Target: SiaC family regulatory phosphoprotein domain-containing protein.

Target sequence: MQPFELTPTAKTPRVLLDPGRGVLELSGSSIHENADRFFRPLFDQVRAYLTAPQRTTTVRIELEYFNSSSAKYLLDLLRIVDDGHTGGLTSATLEWAYRADDLDMREAGEDFRGLLDMPVRLVQRRS

Starting antibody Fv, with its heavy chain (HC) and light chain (LC) each numbered sequentially: VH: QVQLVESGGGSVQPGRSLRLSCEASGFTFSISSMHWVRQPPGKGLEWVSSILAVIDYIAYADSVKGRFTISRDNARNSLYLQMNSLRLEDTAFYYCAKPGDGGDSDSFGFHYWGQGTLVTVSS VL: QSVLTQPPSASGTPGQRVTISCSGSSSFSGSSAVYWYQQLPGTAPKLLIYRNDKRPSGVPDRFSGSRSGTSASLAISGLRSEDEADYYCAALVNKREYKYVFGTGTKVTVL

Modelled complex:
């Protein structure tokens, strides 16, 4: 399977899915109105990776901001990986990055931790 | 200090509606997940509904889905529970609750509770 | 079944260790986080344990949580008369639909 990468825009995040390393990274901002059009191809790629995944999978979320429509799709994305973890296909971990002064992003990480079976590590970034 | 004060309880007949309020103070309300939990007199705890703050996720117990609506008003620091089509089994003390700050819980460990407000449904 | 089953009662004398079990059905997976609450008579519940084994600030370390498979336990060591209360476990049972469920409750009596 080839790596999947999306270049960031002002409203859409950078995406890297590296199937050789078992790494999925999102960074930047997710504030677009049509989140379905952005996330649907990414769901397909992650499902394809999970047909022959690495023994371990790391999801890194380093978003500066995301809107409520993106939040639903982020949860769906994370749940695709989480199903692979719970089903024994891969040992997955979510690394959720936040800045020390970003209480909203820290609380979002706690919300996702509560909704997922895979381990979630809240990672404080330098500002 | 964190305070949660429920109001809006009372006695109503089956099929009627009530709206509960929870007035909050002493914390940043807009980023806190909020929960409703009920307890029939002399019985155990039952989760009713949650509203997660940042990811804007709402959930309901099966027993109330379609009849109850959770909402919040961040400008008023208020949480609401609209209870429609009330039934005898909805008779309970209703609590609002929130997680602790920092390392004192996660979003689903209910660290702070109000005093409760009684809803009685009887014919 | 989405029920967290606890014994209806438990008892001990001061200084003893009391253990309360919390057992789930197939919807209570080994990865679901478990929470424990204490409810003194006539009061609102108090969080004792979150995420299986973590204590909020101000909860004494004589309260400890653990879990194994579809089962969880709260242990109260050094039992005191003020520990006489109802105790509830809770968990998310079916995270796809997010269902938070309280256990059936255990009344602890100090003899």

All structures and binding changes here are computed predictions, not measurements.

## Variant 1: HC D56T

Q: Assume HC D56T is introduced in CDR-H2. Is binding predicted to drop?

A: No, it is predicted to stay about level. HC D56 has no consistent partner, whereas threonine rests against target S68. Meanwhile, HC L52 loses its contact with target L115, so gain and loss may cancel. The starting design remains the parent sequence, on which the next variant is built.

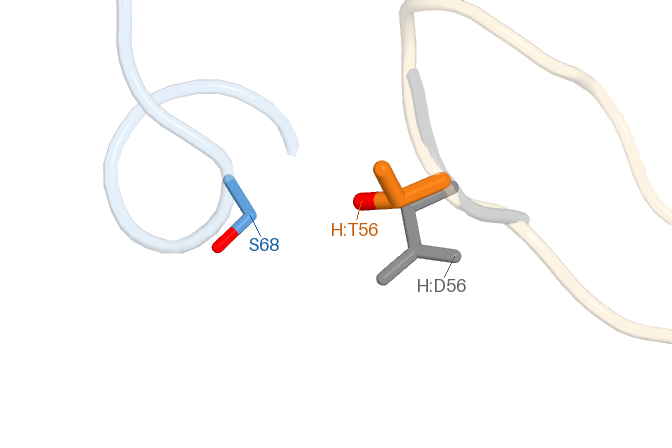
HC D56T beside target S68, with the old side chain in gray, the new one in orange and the target in blue. Each close-up shows one of several predicted models, with close polar atoms joined by dashes; the text goes by what most predictions agree on, which may be fewer bonds.

## Variant 2: HC S33I

Q: Does HC S33I, in CDR-H1, leave predicted binding intact?

A: No, it is expected to impair binding severely. HC S33 hydrogen-bonds to D111 on a target helix. Isoleucine has no hydroxyl to offer that carboxylate and adds nonpolar bulk. This is a plausible cause, though the variant yields no reliable bound structure to inspect.

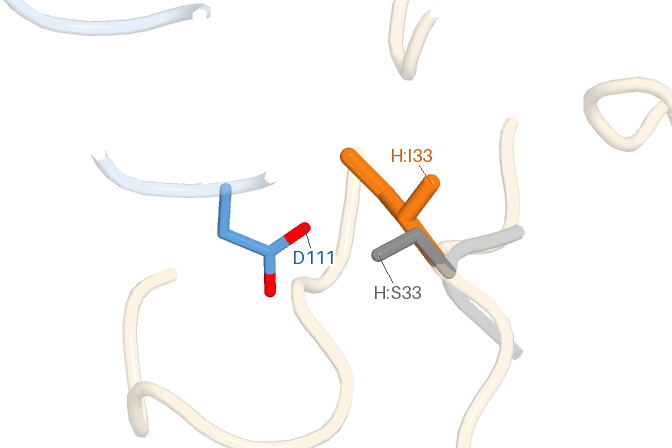
HC S33I beside target D111.

## Variant 3: HC S33W and LC S31K

Q: True or false: with HC S33W in CDR-H1 and LC S31K in CDR-L1, the variant is predicted to bind less tightly than the parent sequence.

A: True, and by a wide margin. The edits remove two hydrogen-bonding serines, HC S33 at target D111 and LC S31 at target D117. No dependable complex emerges. Tryptophan may be too large for its site, but the effects of the two edits cannot be separated.

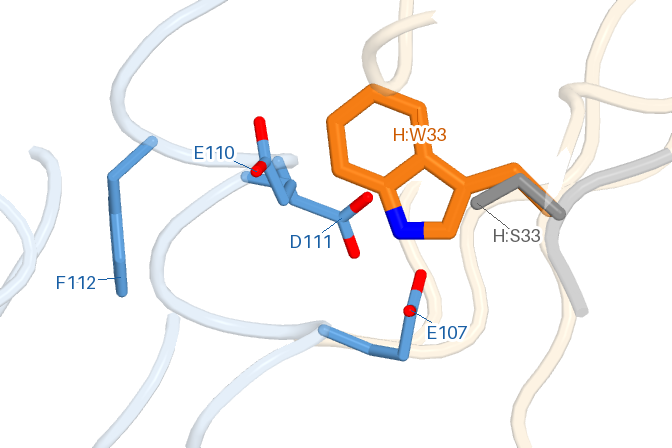
HC S33W, overlaid on the parent's pose, near target E107, E110, D111 and F112.

## Variant 4: HC I55E

Q: Which direction does predicted affinity move with HC I55E in CDR-H2?

A: Sharply downward. HC I55 lies against target D111 and F112, and with glutamate there the antibody cannot be placed with confidence. A negative charge is probably unwelcome beside an acid and an aromatic ring.

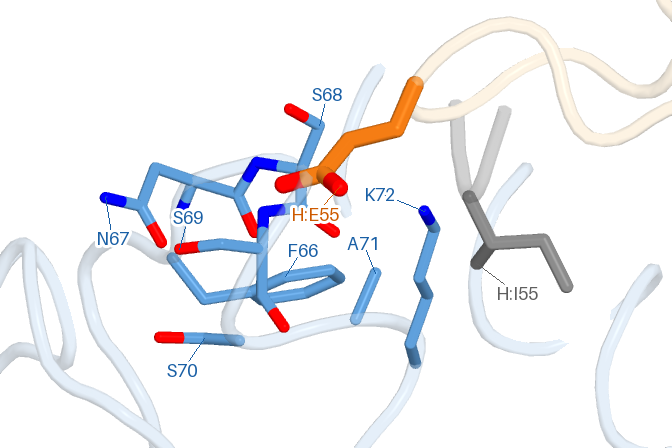
HC I55E, overlaid on the parent's pose, near target F66 through K72.

## Variant 5: HC D56S

Q: Should HC D56S, in CDR-H2, go into the affinity-maturation round?

A: It is optional, as predicted binding seems unaffected. Serine only grazes target S68, where aspartate has no lasting contact. Elsewhere, LC Y98 meets target R79, while LC K95 loses a hydrogen bond to the backbone of target L116. Like threonine before it, serine suggests a tolerant position. The parent sequence stays unchanged.

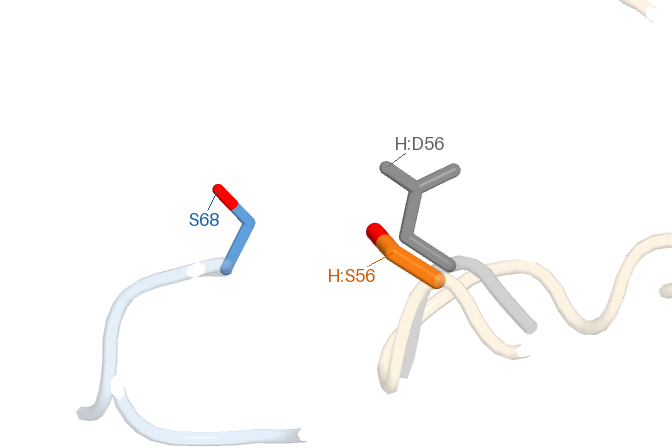
HC D56S beside target S68.

## Variant 6: HC S107N

Q: Assume HC S107N is introduced in CDR-H3. Is binding predicted to drop?

A: No, it is predicted to hold roughly steady. Serine sits against target D111 and hydrogen-bonds to it. Asparagine bonds to both target E107 and D111 but gives up the close packing. This looks like an even trade between neutral polar residues, and the edit is not kept.

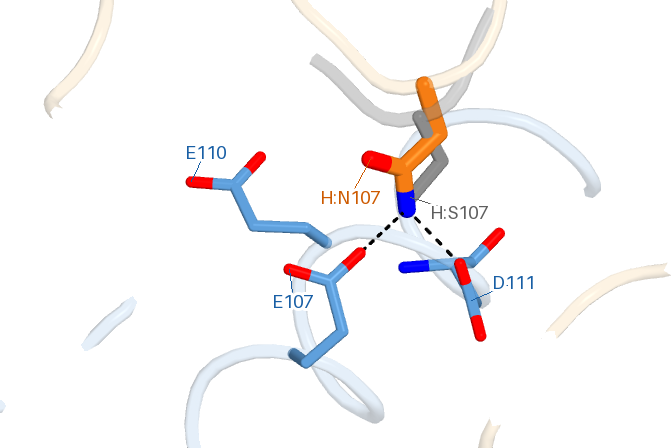
HC S107N near target E107, E110 and D111.

## Variant 7: HC V54G and HC Y57F

Q: Do HC V54G and HC Y57F, both in CDR-H2, leave predicted binding intact?

A: Yes, and they are expected to improve it. HC V54 touches target F66 and A108. Glycine gives up those contacts, but the backbones of HC G54 and HC I55 now hydrogen-bond to target D111, perhaps because the loop can settle closer. At HC position 57, phenylalanine leans on target L75 as tyrosine does, so that contact needs no hydroxyl. Neither edit can be credited alone, and both enter the parent sequence.

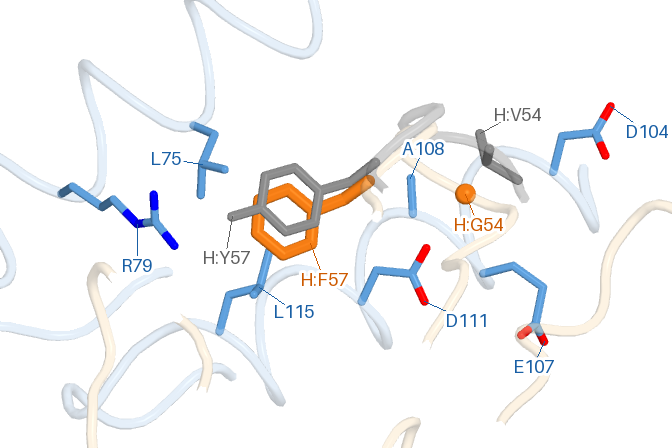
HC V54G and HC Y57F among target residues including L75, A108 and D111.

## Variant 8: HC S107R

Q: True or false: the variant with HC S107R in CDR-H3 is predicted to bind less tightly than the parent sequence.

A: True; its modelled binding is weaker. In this parent, serine hydrogen-bonds to the side chain of target D111 and the backbone of target E110 and D111. Arginine lies against those two residues and forms salt bridges with target E107 and D111, but the bonds to the backbone disappear. Complementary charge apparently does not make up for the close fit of serine.

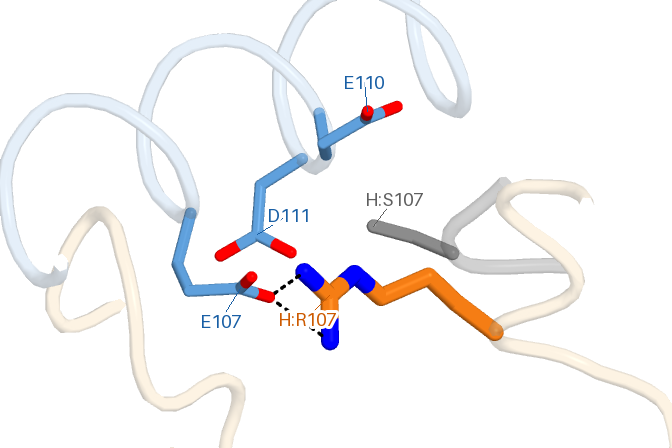
HC S107R near target E107, E110 and D111.

## Variant 9: HC I55Q and LC Y98V

Q: Which direction does predicted affinity move with HC I55Q in CDR-H2 and LC Y98V in CDR-L3?

A: Steeply downward. In the parent, HC I55 nestles against target A108, D111 and F112, and LC Y98 touches target L115. Glutamine brings polarity to a largely nonpolar patch, and valine has less reach than tyrosine. Either or both could be responsible, and there is no trustworthy bound structure to help decide.

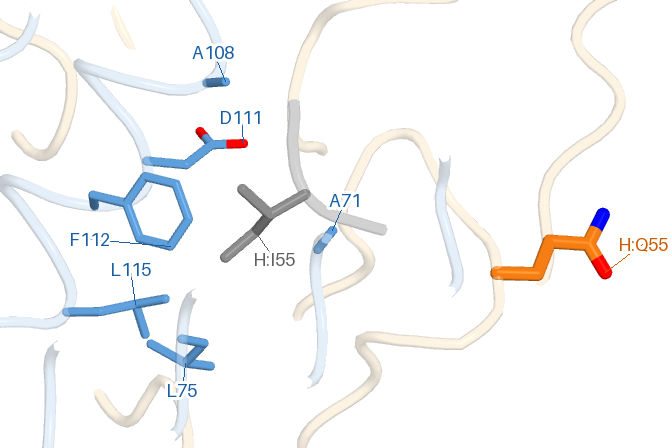
HC I55Q, overlaid on the parent's pose, near target residues including A108, D111, F112 and L115.

## Variant 10: HC G109A

Q: Should HC G109A, in CDR-H3, go into the affinity-maturation round?

A: Yes; it seems to boost predicted binding. Neither glycine nor alanine makes a stable contact with the target, but their neighbours gain some. The HC S105 backbone hydrogen-bonds to target R113, and HC D106 settles against target R113 and G114, although LC K95 loses its backbone bond to target R79. Alanine is less flexible than glycine and may favor a useful loop shape. The edit joins the parent sequence.

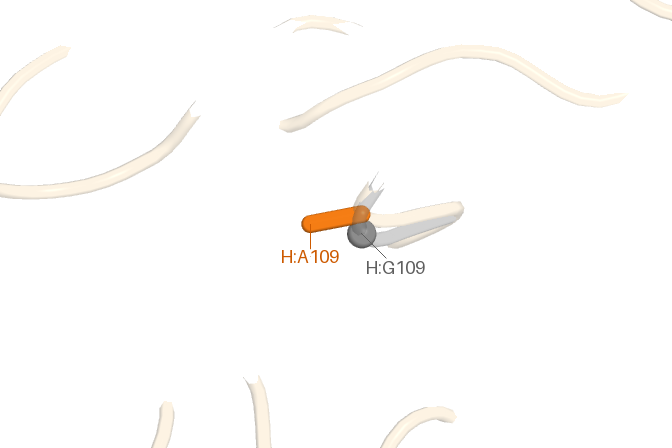
HC G109A, with no target residue near enough to be drawn.

## Variant 11: HC S107R

Q: Assume HC S107R is introduced now that CDR-H3 carries HC A109. Is binding predicted to drop?

A: Yes, it is predicted to drop heavily. Serine here hydrogen-bonds to target E107 and D111, and its backbone pairs with that of target E110. Arginine again forms salt bridges with target E107 and D111, but HC S33 loses its bonds to both, and HC S105 loses its bond to target R113. The long side chain seems to disrupt the surrounding network.

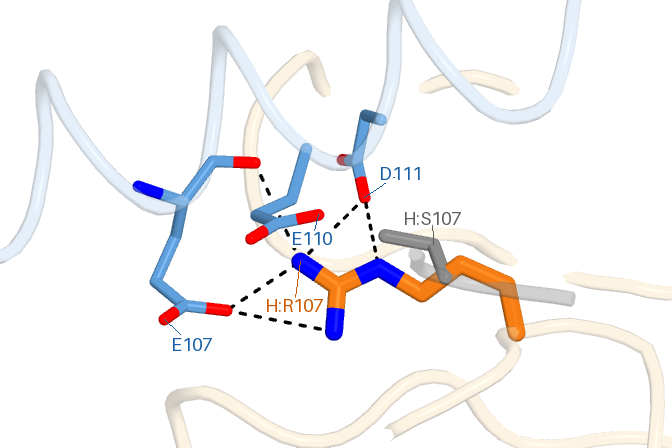
HC S107R beside target E107, E110 and D111.

## Variant 12: HC D101S

Q: Does HC D101S, in CDR-H3, leave predicted binding intact?

A: Yes, and modelled binding improves. Aspartate has no regular partner, and serine only brushes target E110, but the backbone of neighbouring HC G102 gains a hydrogen bond to that glutamate. Removing a negative charge may let the loop approach the acidic helix. The edit is carried into the parent sequence.

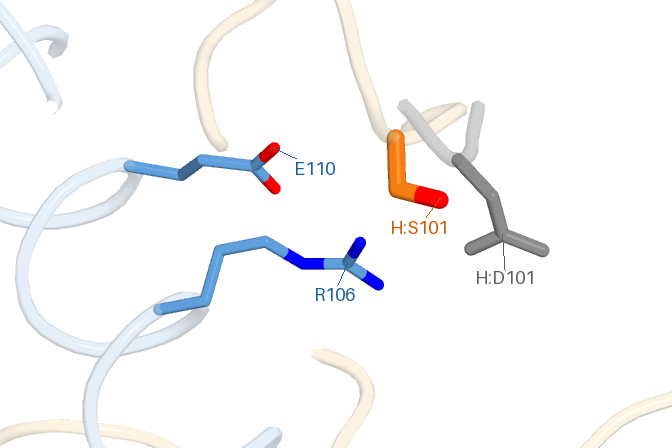
HC D101S near target R106 and E110.

## Variant 13: HC S33R

Q: True or false: the variant with HC S33R in CDR-H1 is predicted to bind less tightly than the parent sequence.

A: True; its computed binding is far weaker. Arginine replaces serine's hydrogen bonds to target E107 and D111 with salt bridges, and the HC A53 backbone gains a bond to target D111. However, HC G102 lets go of target E110, and HC S105 and HC D106 lose contacts with target R113. As with isoleucine and tryptophan, extra bulk is a likely problem.

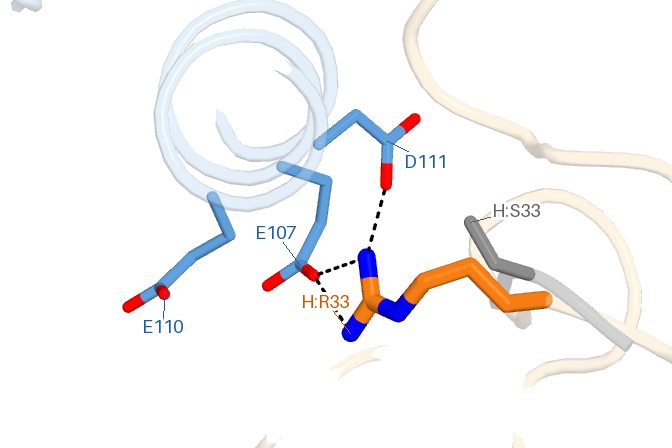
HC S33R near target E107, E110 and D111.

## Variant 14: HC D106T

Q: Which direction does predicted affinity move with HC D106T in CDR-H3?

A: A long way downward. Aspartate lies against target R113 and G114. Threonine still touches the former and hydrogen-bonds to the backbone of the latter, so the contacts do not explain the drop. Losing a negative charge near the arginine may matter, although no salt bridge is modelled there.

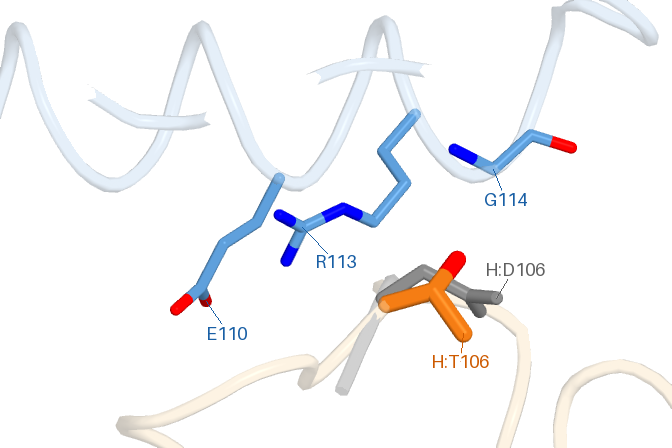
HC D106T near target E110, R113 and G114.

## Variant 15: HC G102S

Q: Should HC G102S, in CDR-H3, go into the affinity-maturation round?

A: It is optional, since predicted binding hardly changes. Glycine's backbone bond to target E110 is lost, and serine only skims target R106 and E110. A new bond from the HC S101 backbone to target R106 may compensate. The parent sequence keeps glycine.

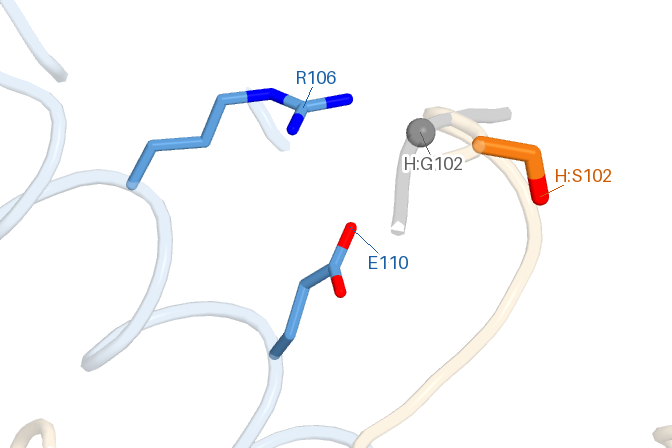
HC G102S near target R106 and E110.

## What the target wants

The best design carries HC V54G, HC Y57F, HC D101S and HC G109A, and is predicted to bind far better than the starting design.

Its sequence: VH: QVQLVESGGGSVQPGRSLRLSCEASGFTFSISSMHWVRQPPGKGLEWVSSILAGIDFIAYADSVKGRFTISRDNARNSLYLQMNSLRLEDTAFYYCAKPGSGGDSDSFAFHYWGQGTLVTVSS VL: QSVLTQPPSASGTPGQRVTISCSGSSSFSGSSAVYWYQQLPGTAPKLLIYRNDKRPSGVPDRFSGSRSGTSASLAISGLRSEDEADYYCAALVNKREYKYVFGTGTKVTVL

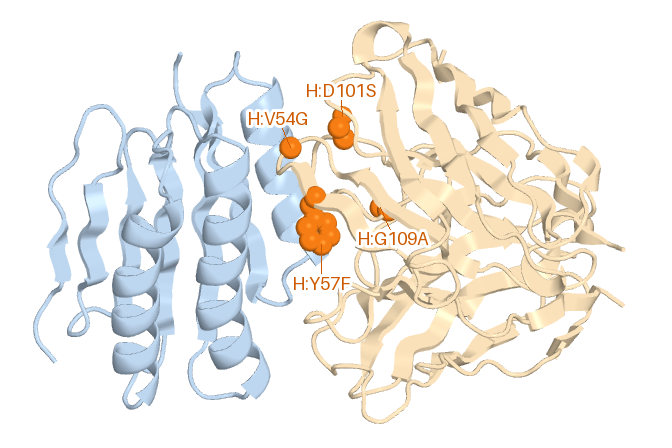
The whole final complex, with the target in pale blue, the binder in pale orange and the side chains that differ from the start as orange spheres.

The predictions favor small, neutral hydrogen-bonding groups against the acidic helix face formed by target E107, E110 and D111. HC S33 and HC S107 supply them, helped by the backbones of HC G54, HC I55 and HC G102. Asparagine is tolerated at HC position 107.

Beside that face, they favor nonpolar and aromatic side chains: HC I55 on target A108 and F112, HC F57 on target L75, and HC L52, HC F108 and LC Y98 around target L115. LC K95 pairs with target D117, though that position is never varied. In CDR-H3, they favor aspartate at HC position 106 next to target R113, along with HC S101 and HC A109, which appear to help indirectly. HC positions 56 and 102 accept the small substitutions tried.

The predictions argue against bulk at HC position 33, arginine at HC position 107, threonine at HC position 106, and negative charge, or possibly any polar residue, at HC position 55. On this helix, they favor preserving a close network of hydrogen bonds over adding salt bridges that disturb it.